Engineer: The target is the outer-membrane lipoprotein carrier protein: MFVLKARHLMAAGLVSLAAWSAGAQAGAIEQLNAFVSNVTTARGEFVQRQVKGGANGSPLRVAGTSSGDFTFSRPGRFVWRYLKPYEQQLSADGQMLYIYDKDLSQVTERKLDASLGSSPAAILFGSNDLAKNFVLKEGGTKDGIDWVELTPKAKDTQFERVAIGFRAGELEGMELRDAFGNTTLLTFSHIQKNPQLPASAFRFVPPKGADVIKQ

The starting nanobody, numbered sequentially, is: EVQLVESGGGLVQPGGSLRLSCAASGFTFSKDIMSWVRQAPGKGLEWIGRILTDGSTAYNPSLKSLVTISRDNSKNTLYLQMNSLRAEDTATYYCAKDALSHAVPLFGWTFIYWGQGTTVTVSS

A model of the two together, with the target as the first chain:
């Protein structure tokens, strides 16, 4: 389990013509709090892009792309599926985390770790008490997206900060900055809020023939 | 069966250097991302760094000047070179097989297999 140092890299995007209309913008913190309070279950799709450069004035470039879908029931229950370019699935039932790598025919089992609460995944899948683990700061508006920055309170983390973007109250994306200069962008689509989910939605059974590794 | 066996630990004086090895078996080593982690007495786990399949590395910023990670895919061996060692570097050092590289940004490091560890003691 790893700890990230906090850094302030996102403030540069606050320059906009929107400075005159502060009363017309619901703050991103308010939108995040409403999302966490009002959305208990969800499903949707994502595209994840690893980007390189930009931190020292170098050009940004996309170093890798993956995509898939997710379902969650807060707190602590989720299925997150990478479908492209290869299949991997993370499933949590509230007590155990299962990591399924289809190409290796391998399942890893471990207890759902309390340290998940300080990771970016905790914003989507953890408890709704974000202020316990994060300092929240308005990140401004860019291209119609209102950003909130979350910095972990824990010292020596592997994650520097997270930014979450909302468009008119709807979850749009996340920017994940680690302490090693890597930036990951998540874009969400087709989000269904508070769907009814079967009891079995978060029950994971290792596929027949898979090697099961318990940690 | 996945096995990771660390070696090369021992007693070293402050300012000294040490190279740790990790012999890997039971998986296709060249296709996996590998990490080093450590645990000092009475402390939690501290990630040291990772090495990707193409040999590129990323390090914990607080340790970057002290460590170098390398791999020899022909020998299924992961290495950790440590220099200018200090008393606070006393710890058990583990190599770890990383489960999901593209999952790390969102979920954090999720090591699915760990070695037994090798103990490094830095003391005069």
């Amino acid at each position: 389990m790893f700890v990230l140092k906090a850094r302030h890299l996102m403030a540069a995007g606050l320059v906009s013509l929107a400075a005159w209309s502060a009363g017309a913008q619901a703050g991103a913190i308010e939108q995040l709090n409403a999302f966490v309070s009002n959305v208990t279950t969800a499903r949707g799709e994502f595209v994840q892009r690893q980007v390189k450069g930009g931190a020292n004035g170098s050009p940004l470039r996309v170093a890798g792309t993956s995509s898939g879908d997710f379902t969650f029931s807060r707190p602590g229950r989720f299925v997150w599926r990478y479908l492209k370019p290869y299949e991997q699935q993370l499933s949590a039932d509230g007590q155990m985390l299962y990591i399924y790598d289809k190409d290796l025919s391998q399942v890893t089992e471990r207890k759902l770790d309390a340290s998940l609460g300080s990771s970016p995944a905790a914003i989507l899948f953890g408890s709704n008490d974000l202020a316990k683990n994060f300092v929240l700061k308005e990140g401004g508006t860019k291209d119609g997206i209102d950003w909130v920055e979350l910095t972990p309170k824990a010292k020596d983390t592997q994650f520097e900060r997270v930014a979450i973007g909302f468009r008119a109250g709807e979850l749009e994306g996340m920017e994940l900055r680690d302490a090693f200069g890597n930036t990951t962008l998540l874009t969400f689509s087709h989000i269904q809020k508070n769907p009814q989910l079967p009891a079995s939605a978060f029950r994971f059974v290792p596929p027949k023939g898979a090697d099961v590794i318990k940690q | 069966e996945v096995q990771l066996v660390e070696s090369g630990g021992g007693l070293v004086q402050p300012g000294g250097s040490l190279r740790l090895s990790c012999a890997a078996s039971g998986f296709t080593f060249s296709k996996d991302i590998m990490s080093w982690v450590r645990q000092a007495p009475g402390k939690g786990l501290e990630w040291i760094g990772r090495i990707l399949t193409d040999g590129s590395t990323a390090y914990n910023p607080s340790l970057k000047s002290l460590v170098t990670i390398s791999r020899d895919n022909s020998k299924n061996t992961l290495y950790l070179q440590m220099n200018s060692l200090r008393a606070e570097d006393t710890a058990t050092y583990y190599c770890a097989k990383d489960a999901l590289s593209h999952a790390v940004p969102l979920f954090g490091w999720t090591f699915i297999y760990w070695g037994q560890g090798t103990t490094v003691t830095v003391s005069s």

Analyst: All structures and binding outcomes here are computed predictions, not measurements.

Engineer: What do W109F and Y113L do together in the binder's CDR3?

Analyst: The start has no reliable pose, so neither old residue has contacts to describe. The prediction is essentially unchanged, and this variant cannot be placed reliably either. The start remains the best design so far.

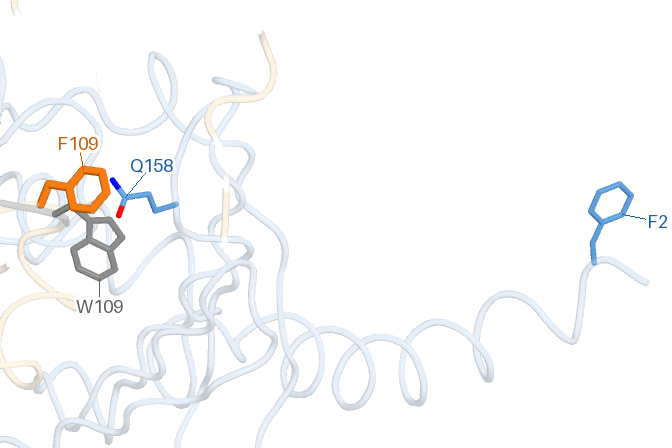
W109F with target F2 and Q158, showing the old side chain in gray, the new in orange and target residues in blue. Each close-up shows one of several predicted models, with close polar atoms joined by dashes; a bond that most other predictions lack is treated as absent in the text.

Engineer: What about D32Y in CDR1?

Analyst: The aspartate's contacts are likewise unknown. The variant comes out ahead in the prediction, and D32Y is carried forward. A credible pose appears, with the tyrosine against target L104. An aromatic ring probably suits that leucine better than a charge does.

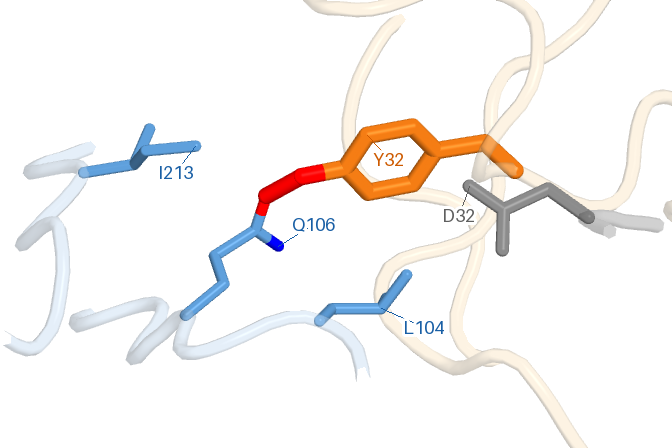
D32Y with target L104, Q106 and I213.

Engineer: Back in CDR3, how do L106Q and W109Q fare?

Analyst: Binder L106 nestles among target W80, P120, A121, M174 and L176, bonding backbone to backbone with A121. Binder W109 touches target Q158 and hydrogen-bonds to it. The predicted effect is negative, and the pose becomes uncertain. Putting a polar amide in the leucine's hydrophobic pocket may be costly, but the edits are not separated.

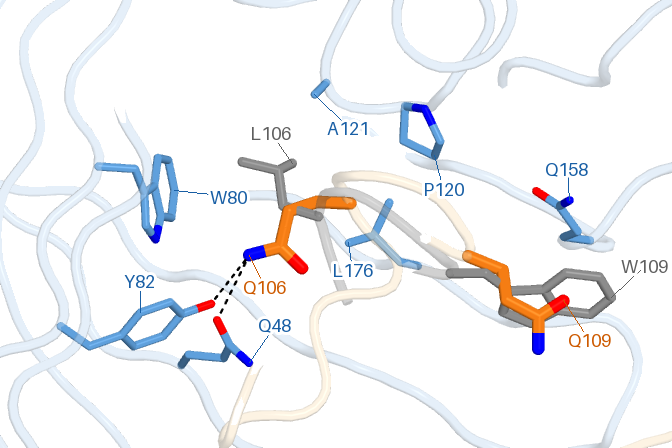
L106Q and W109Q with target W80, A121, Q158 and L176.

Engineer: And W109L alone, replacing the tryptophan beside target Q158?

Analyst: It comes out behind in the prediction, with no dependable placement. Leucine may be a poorer neighbor for that polar glutamine, though there are no contacts to confirm this.

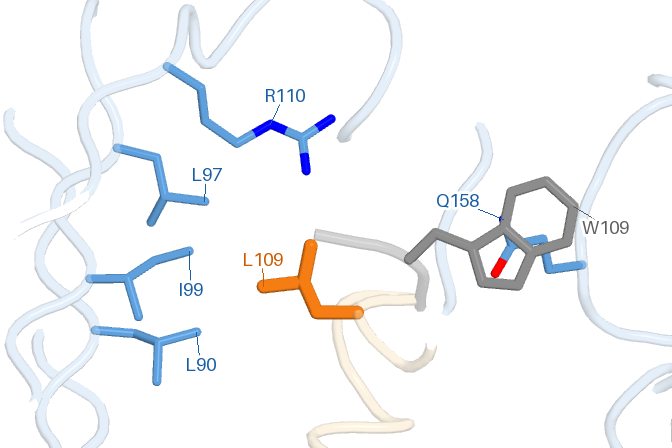
W109L with target I99, R110 and Q158.

Engineer: What happens with L100G in CDR3?

Analyst: The leucine lies against target strand residues Q88, L90 and I99. Removing its side chain has a negative predicted effect. The pose is unresolved, perhaps because glycine both gives up packing and loosens the loop.

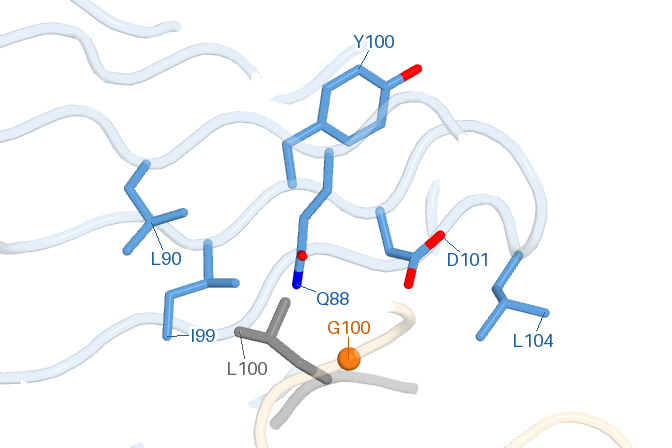
L100G with target Q88, L90 and I99.

Engineer: How about I112D, further along CDR3?

Analyst: The isoleucine touches target T108 and has a backbone hydrogen bond with Q215. This variant comes out far ahead in the prediction and becomes the best design so far. Aspartate keeps that bond and adds hydrogen bonds to target Q106 and T108. Binder K97 also bonds to target Q106, while binder A99 loses its packing against target I99. This polar patch seems to reward a short hydrogen-bond acceptor.

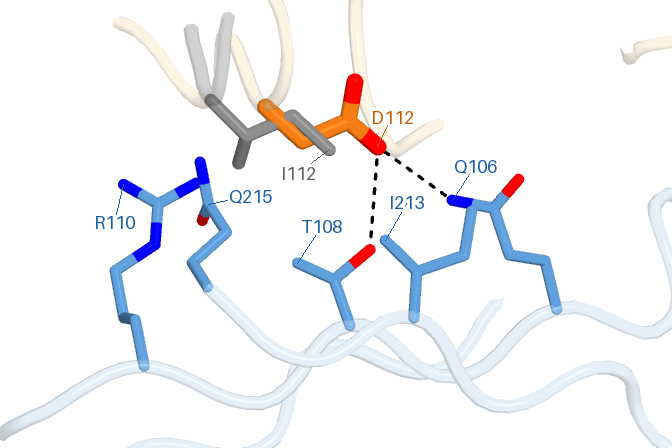
I112D with target Q106, T108 and Q215.

Engineer: What if D112F replaces that aspartate, bonded to target Q106, T108 and Q215?

Analyst: The predicted effect is strongly negative. No trustworthy pose remains. Phenylalanine cannot make the side-chain hydrogen bonds, and its bulk may crowd the site.

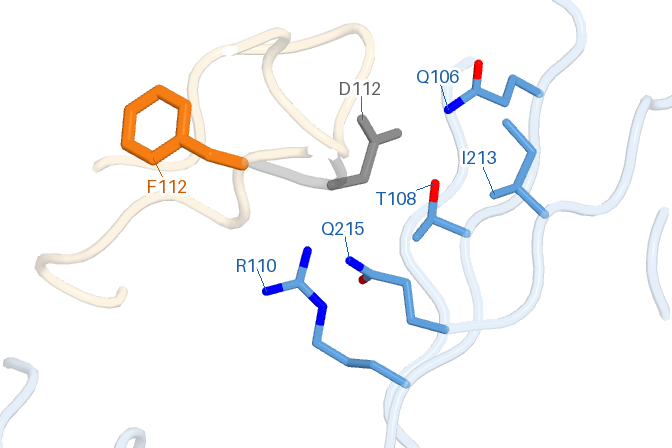
D112F laid onto the earlier design's pose, with target Q106, T108 and Q215.

Engineer: What does L100Y do?

Analyst: Binder L100 now contacts target Q88, I99 and D101. Tyrosine comes out far behind in the prediction. It touches target L90 and I99, and binder T110 reaches target R110. However, binder K97 loses its bond to target Q106, and binder S101 loses its backbone bond to target D101 and its packing with L104. The larger ring probably displaces its neighbors.

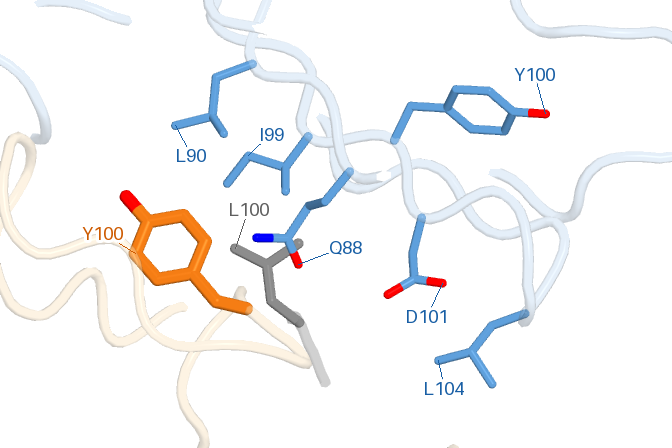
L100Y with target Q88, L90, I99 and D101.

Engineer: And D112T, at the position bonded to target Q106 and T108?

Analyst: The effect is negative in the prediction. Threonine rests against target T108 and Q215 and keeps the backbone bond, but the aspartate's side-chain bonds disappear, as does binder K97's bond to target Q106. A hydroxyl apparently cannot stand in for the carboxylate.

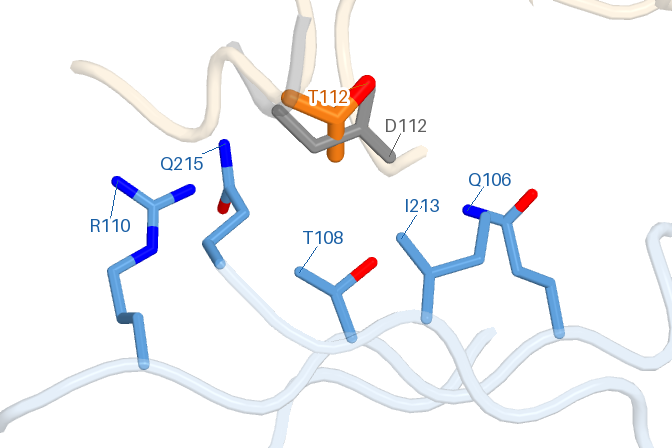
D112T with target Q106, T108 and Q215.

Engineer: Suppose the CDR3 edits T110L and D112A come together?

Analyst: Binder T110 touches target I99, while D112 bonds to the polar patch. The pair comes out behind in the prediction. Leucine contacts target L90 as well as I99, and alanine retains only the backbone bond with Q215. The lost hydrogen bonds may outweigh the added packing, although neither edit is isolated.

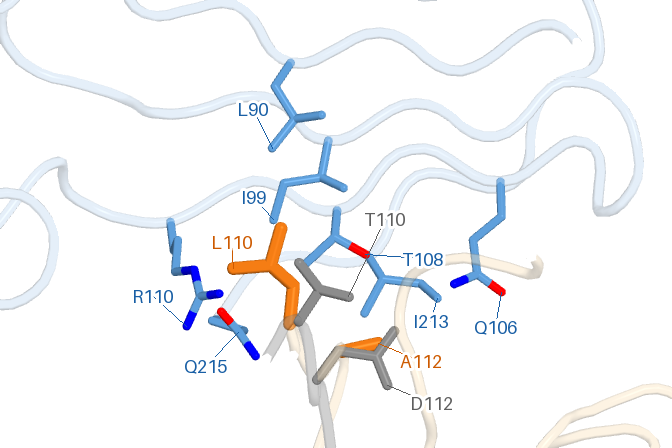
T110L and D112A with target L90, I99, Q106 and T108.

Engineer: What does F107Y change in CDR3?

Analyst: The phenylalanine sits among target F78, W80, L90, A121 and F125. The prediction is about level, so F107 stays. Tyrosine keeps target L90 and trades the rest for L97 and L116, which suggests room for an aromatic ring to settle in another way.

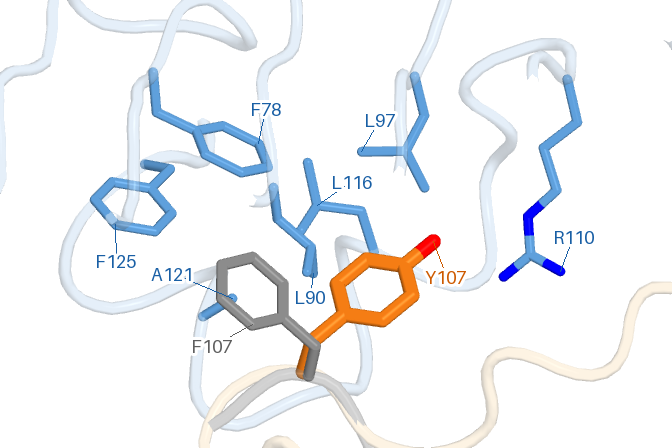
F107Y with target F78, L90, L97 and L116.

Engineer: How do S101D and L106W fare in that loop?

Analyst: Binder S101 hydrogen-bonds with target Q88 and D101 and touches L104. Binder L106 fills its hydrophobic pocket, which now includes target F125. The predicted effect is large and negative, leaving no reliable pose. The new aspartate may repel target D101, the tryptophan may overfill the pocket, or both.

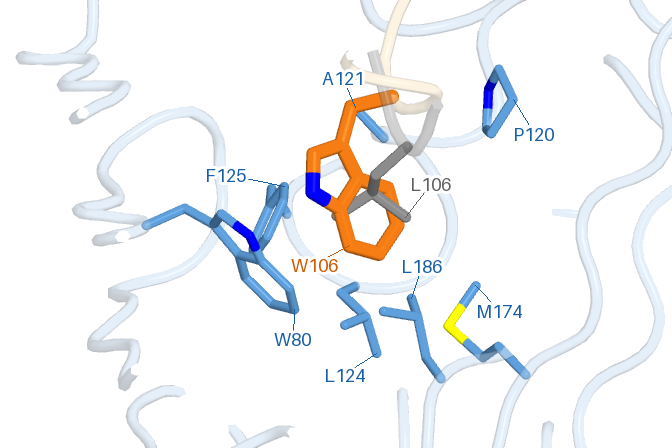
L106W with target W80, P120, F125 and M174.

Engineer: What about A99L with F107I, both in CDR3?

Analyst: Binder A99 only grazes target I99, D101, L104, Q106 and T108, while F107 occupies the aromatic cluster. This variant falls behind in the prediction. Leucine touches target T108 and Q215 and has a backbone bond with Q106, but isoleucine keeps only target L90. Binder T57 gains a backbone bond to target K52, while binder K97 and L100 lose contacts. Losing the ring is a plausible cause, though A99L may contribute.

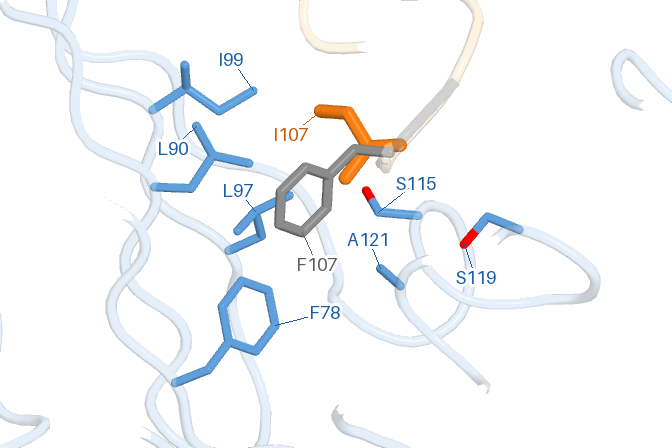
F107I with target F78, L90 and A121.

Engineer: And V104Y with T110D?

Analyst: In CDR3, V104 rests against target Y82 and L90, and T110 against target I99. Together the edits come out far behind in the prediction. Aspartate forms a salt bridge with target R110, but the pose shifts and tyrosine merely brushes target D178. Binder H102 gains target Y82, while binder K97, L100 and S101 lose contacts with target Q106 or D101. The salt bridge apparently cannot offset the disturbed fit.

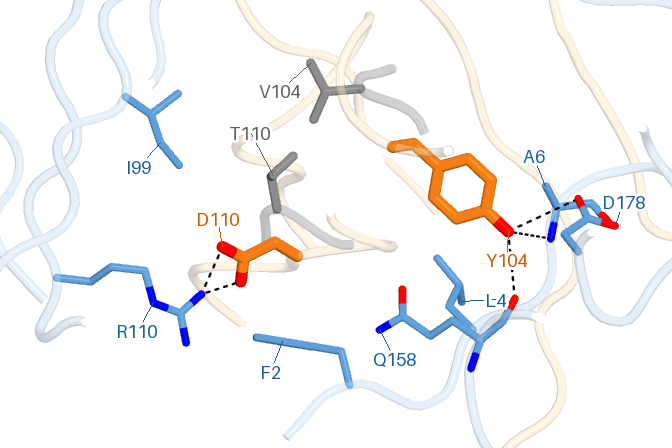
V104Y and T110D with target I99, R110 and D178.

Engineer: What comes of W109Q with F111V?

Analyst: Binder W109 packs against target Q158 with backbone and side-chain hydrogen bonds, and nearby F111 has a backbone bond with target R110. The predicted effect is strongly positive, and both edits are carried forward. Glutamine keeps the packing and backbone bond with Q158. Valine keeps the R110 bond and adds a backbone bond with target Q215, while binder N60 loses target F180. Smaller side chains may let the backbone settle better, but neither edit can take the credit alone.

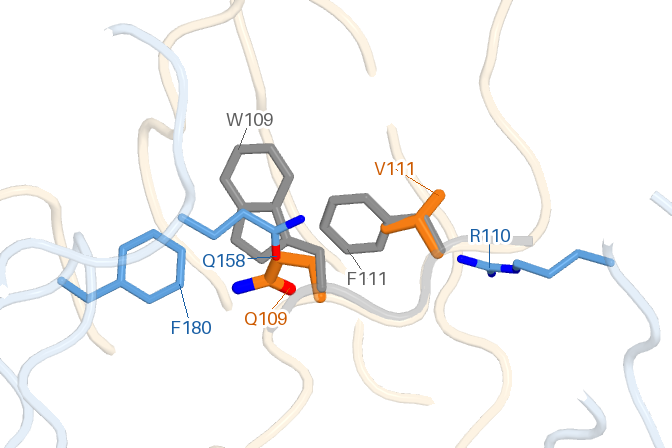
W109Q and F111V with target R110, Q158 and F180.

Engineer: How does A103H in CDR3 compare with that design?

Analyst: The alanine only skims target Q48, Y82 and Q88. The prediction hardly moves, so A103 stays. Histidine lightly touches target Q48, Y86 and D178, and binder R50 gains a salt bridge with D178, without evident benefit. This side chain probably contributes little.

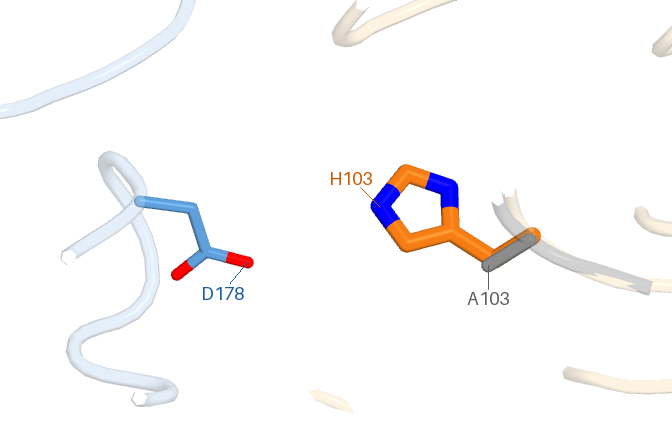
A103H with target D178.

Engineer: What if that lightly touching alanine changes through A103P, with Q109W beside target Q158?

Analyst: The predicted effect is neutral, and the best design so far stands. Proline remains at the margin, while tryptophan lies against target Q158 and F180 without the backbone bond. Extra packing may balance that loss.

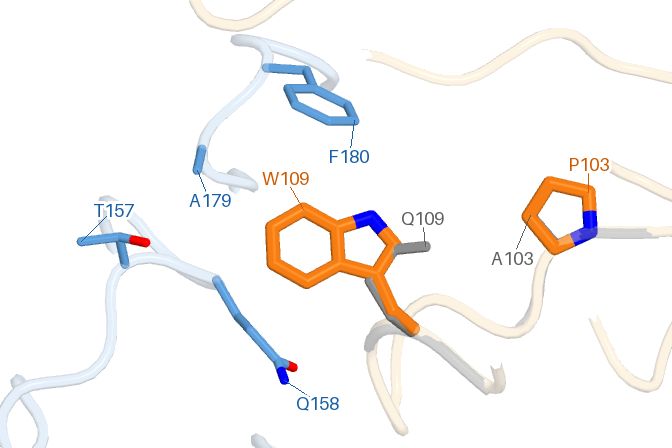
Q109W and A103P with target Q158 and F180.

Engineer: What does H102V do in CDR3?

Analyst: The histidine leans on target Y86 and has a backbone hydrogen bond with Q88. Valine comes out far behind in the prediction. It keeps both interactions, so the contacts do not explain the drop.

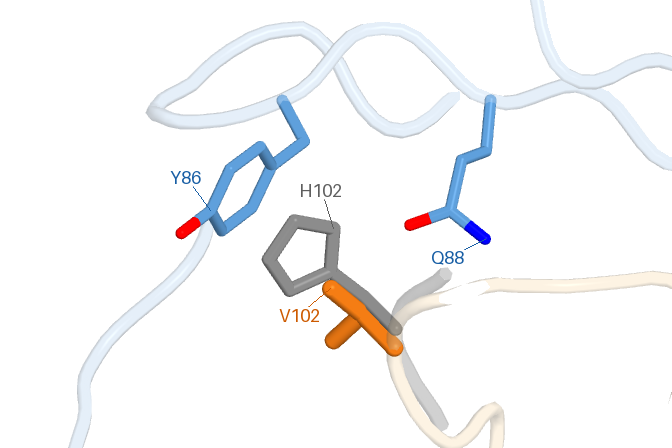
H102V with target Y86 and Q88.

Engineer: Which design is best overall?

Analyst: The one carrying D32Y, W109Q, F111V and I112D, which has a confident modelled interface and is far ahead of the start in the prediction: EVQLVESGGGLVQPGGSLRLSCAASGFTFSKYIMSWVRQAPGKGLEWIGRILTDGSTAYNPSLKSLVTISRDNSKNTLYLQMNSLRAEDTATYYCAKDALSHAVPLFGQTVDYWGQGTTVTVSS

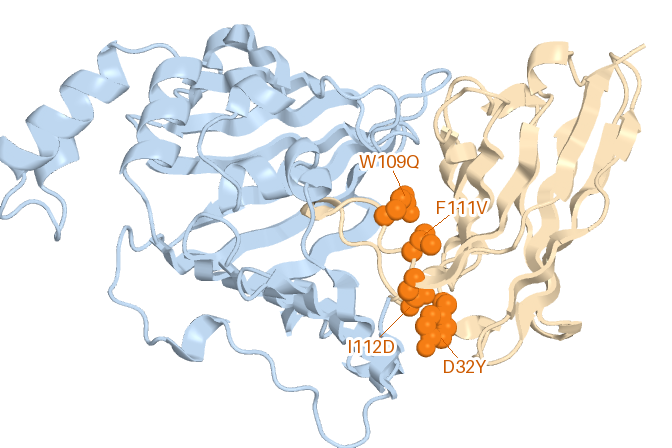
The whole final complex, with the target pale blue, the binder pale orange and side chains that differ from the start as orange spheres.

Engineer: What does this target want from a binder?

Analyst: The predictions favor a CDR3 with closely fitting hydrophobic side chains: leucine at 100 against target Q88 and I99, valine at 104 against Y82 and L90, and leucine at 106 plus an aromatic ring at 107 in the pocket around target W80 and F125. Support for 104 and 106 comes from contacts and paired edits only.

Around that core, they favor binder D112 bonding to target Q106 and T108, binder Y32 on target L104, binder S101 beside target D101, and binder H102 on target Y86. Binder Q109 and V111 are favored as a pair, while position 103 looks tolerant. Binder W47, R50, A58 and P61 surround target F180 but are untested.

The predictions disfavor glycine or tyrosine at binder position 100, valine at 102, leucine at 109 and giving up the carboxylate at 112. Less certainly, they also disfavor extra bulk at 104 or 106, a polar residue at 106, an acid at 101 and losing the ring at 107.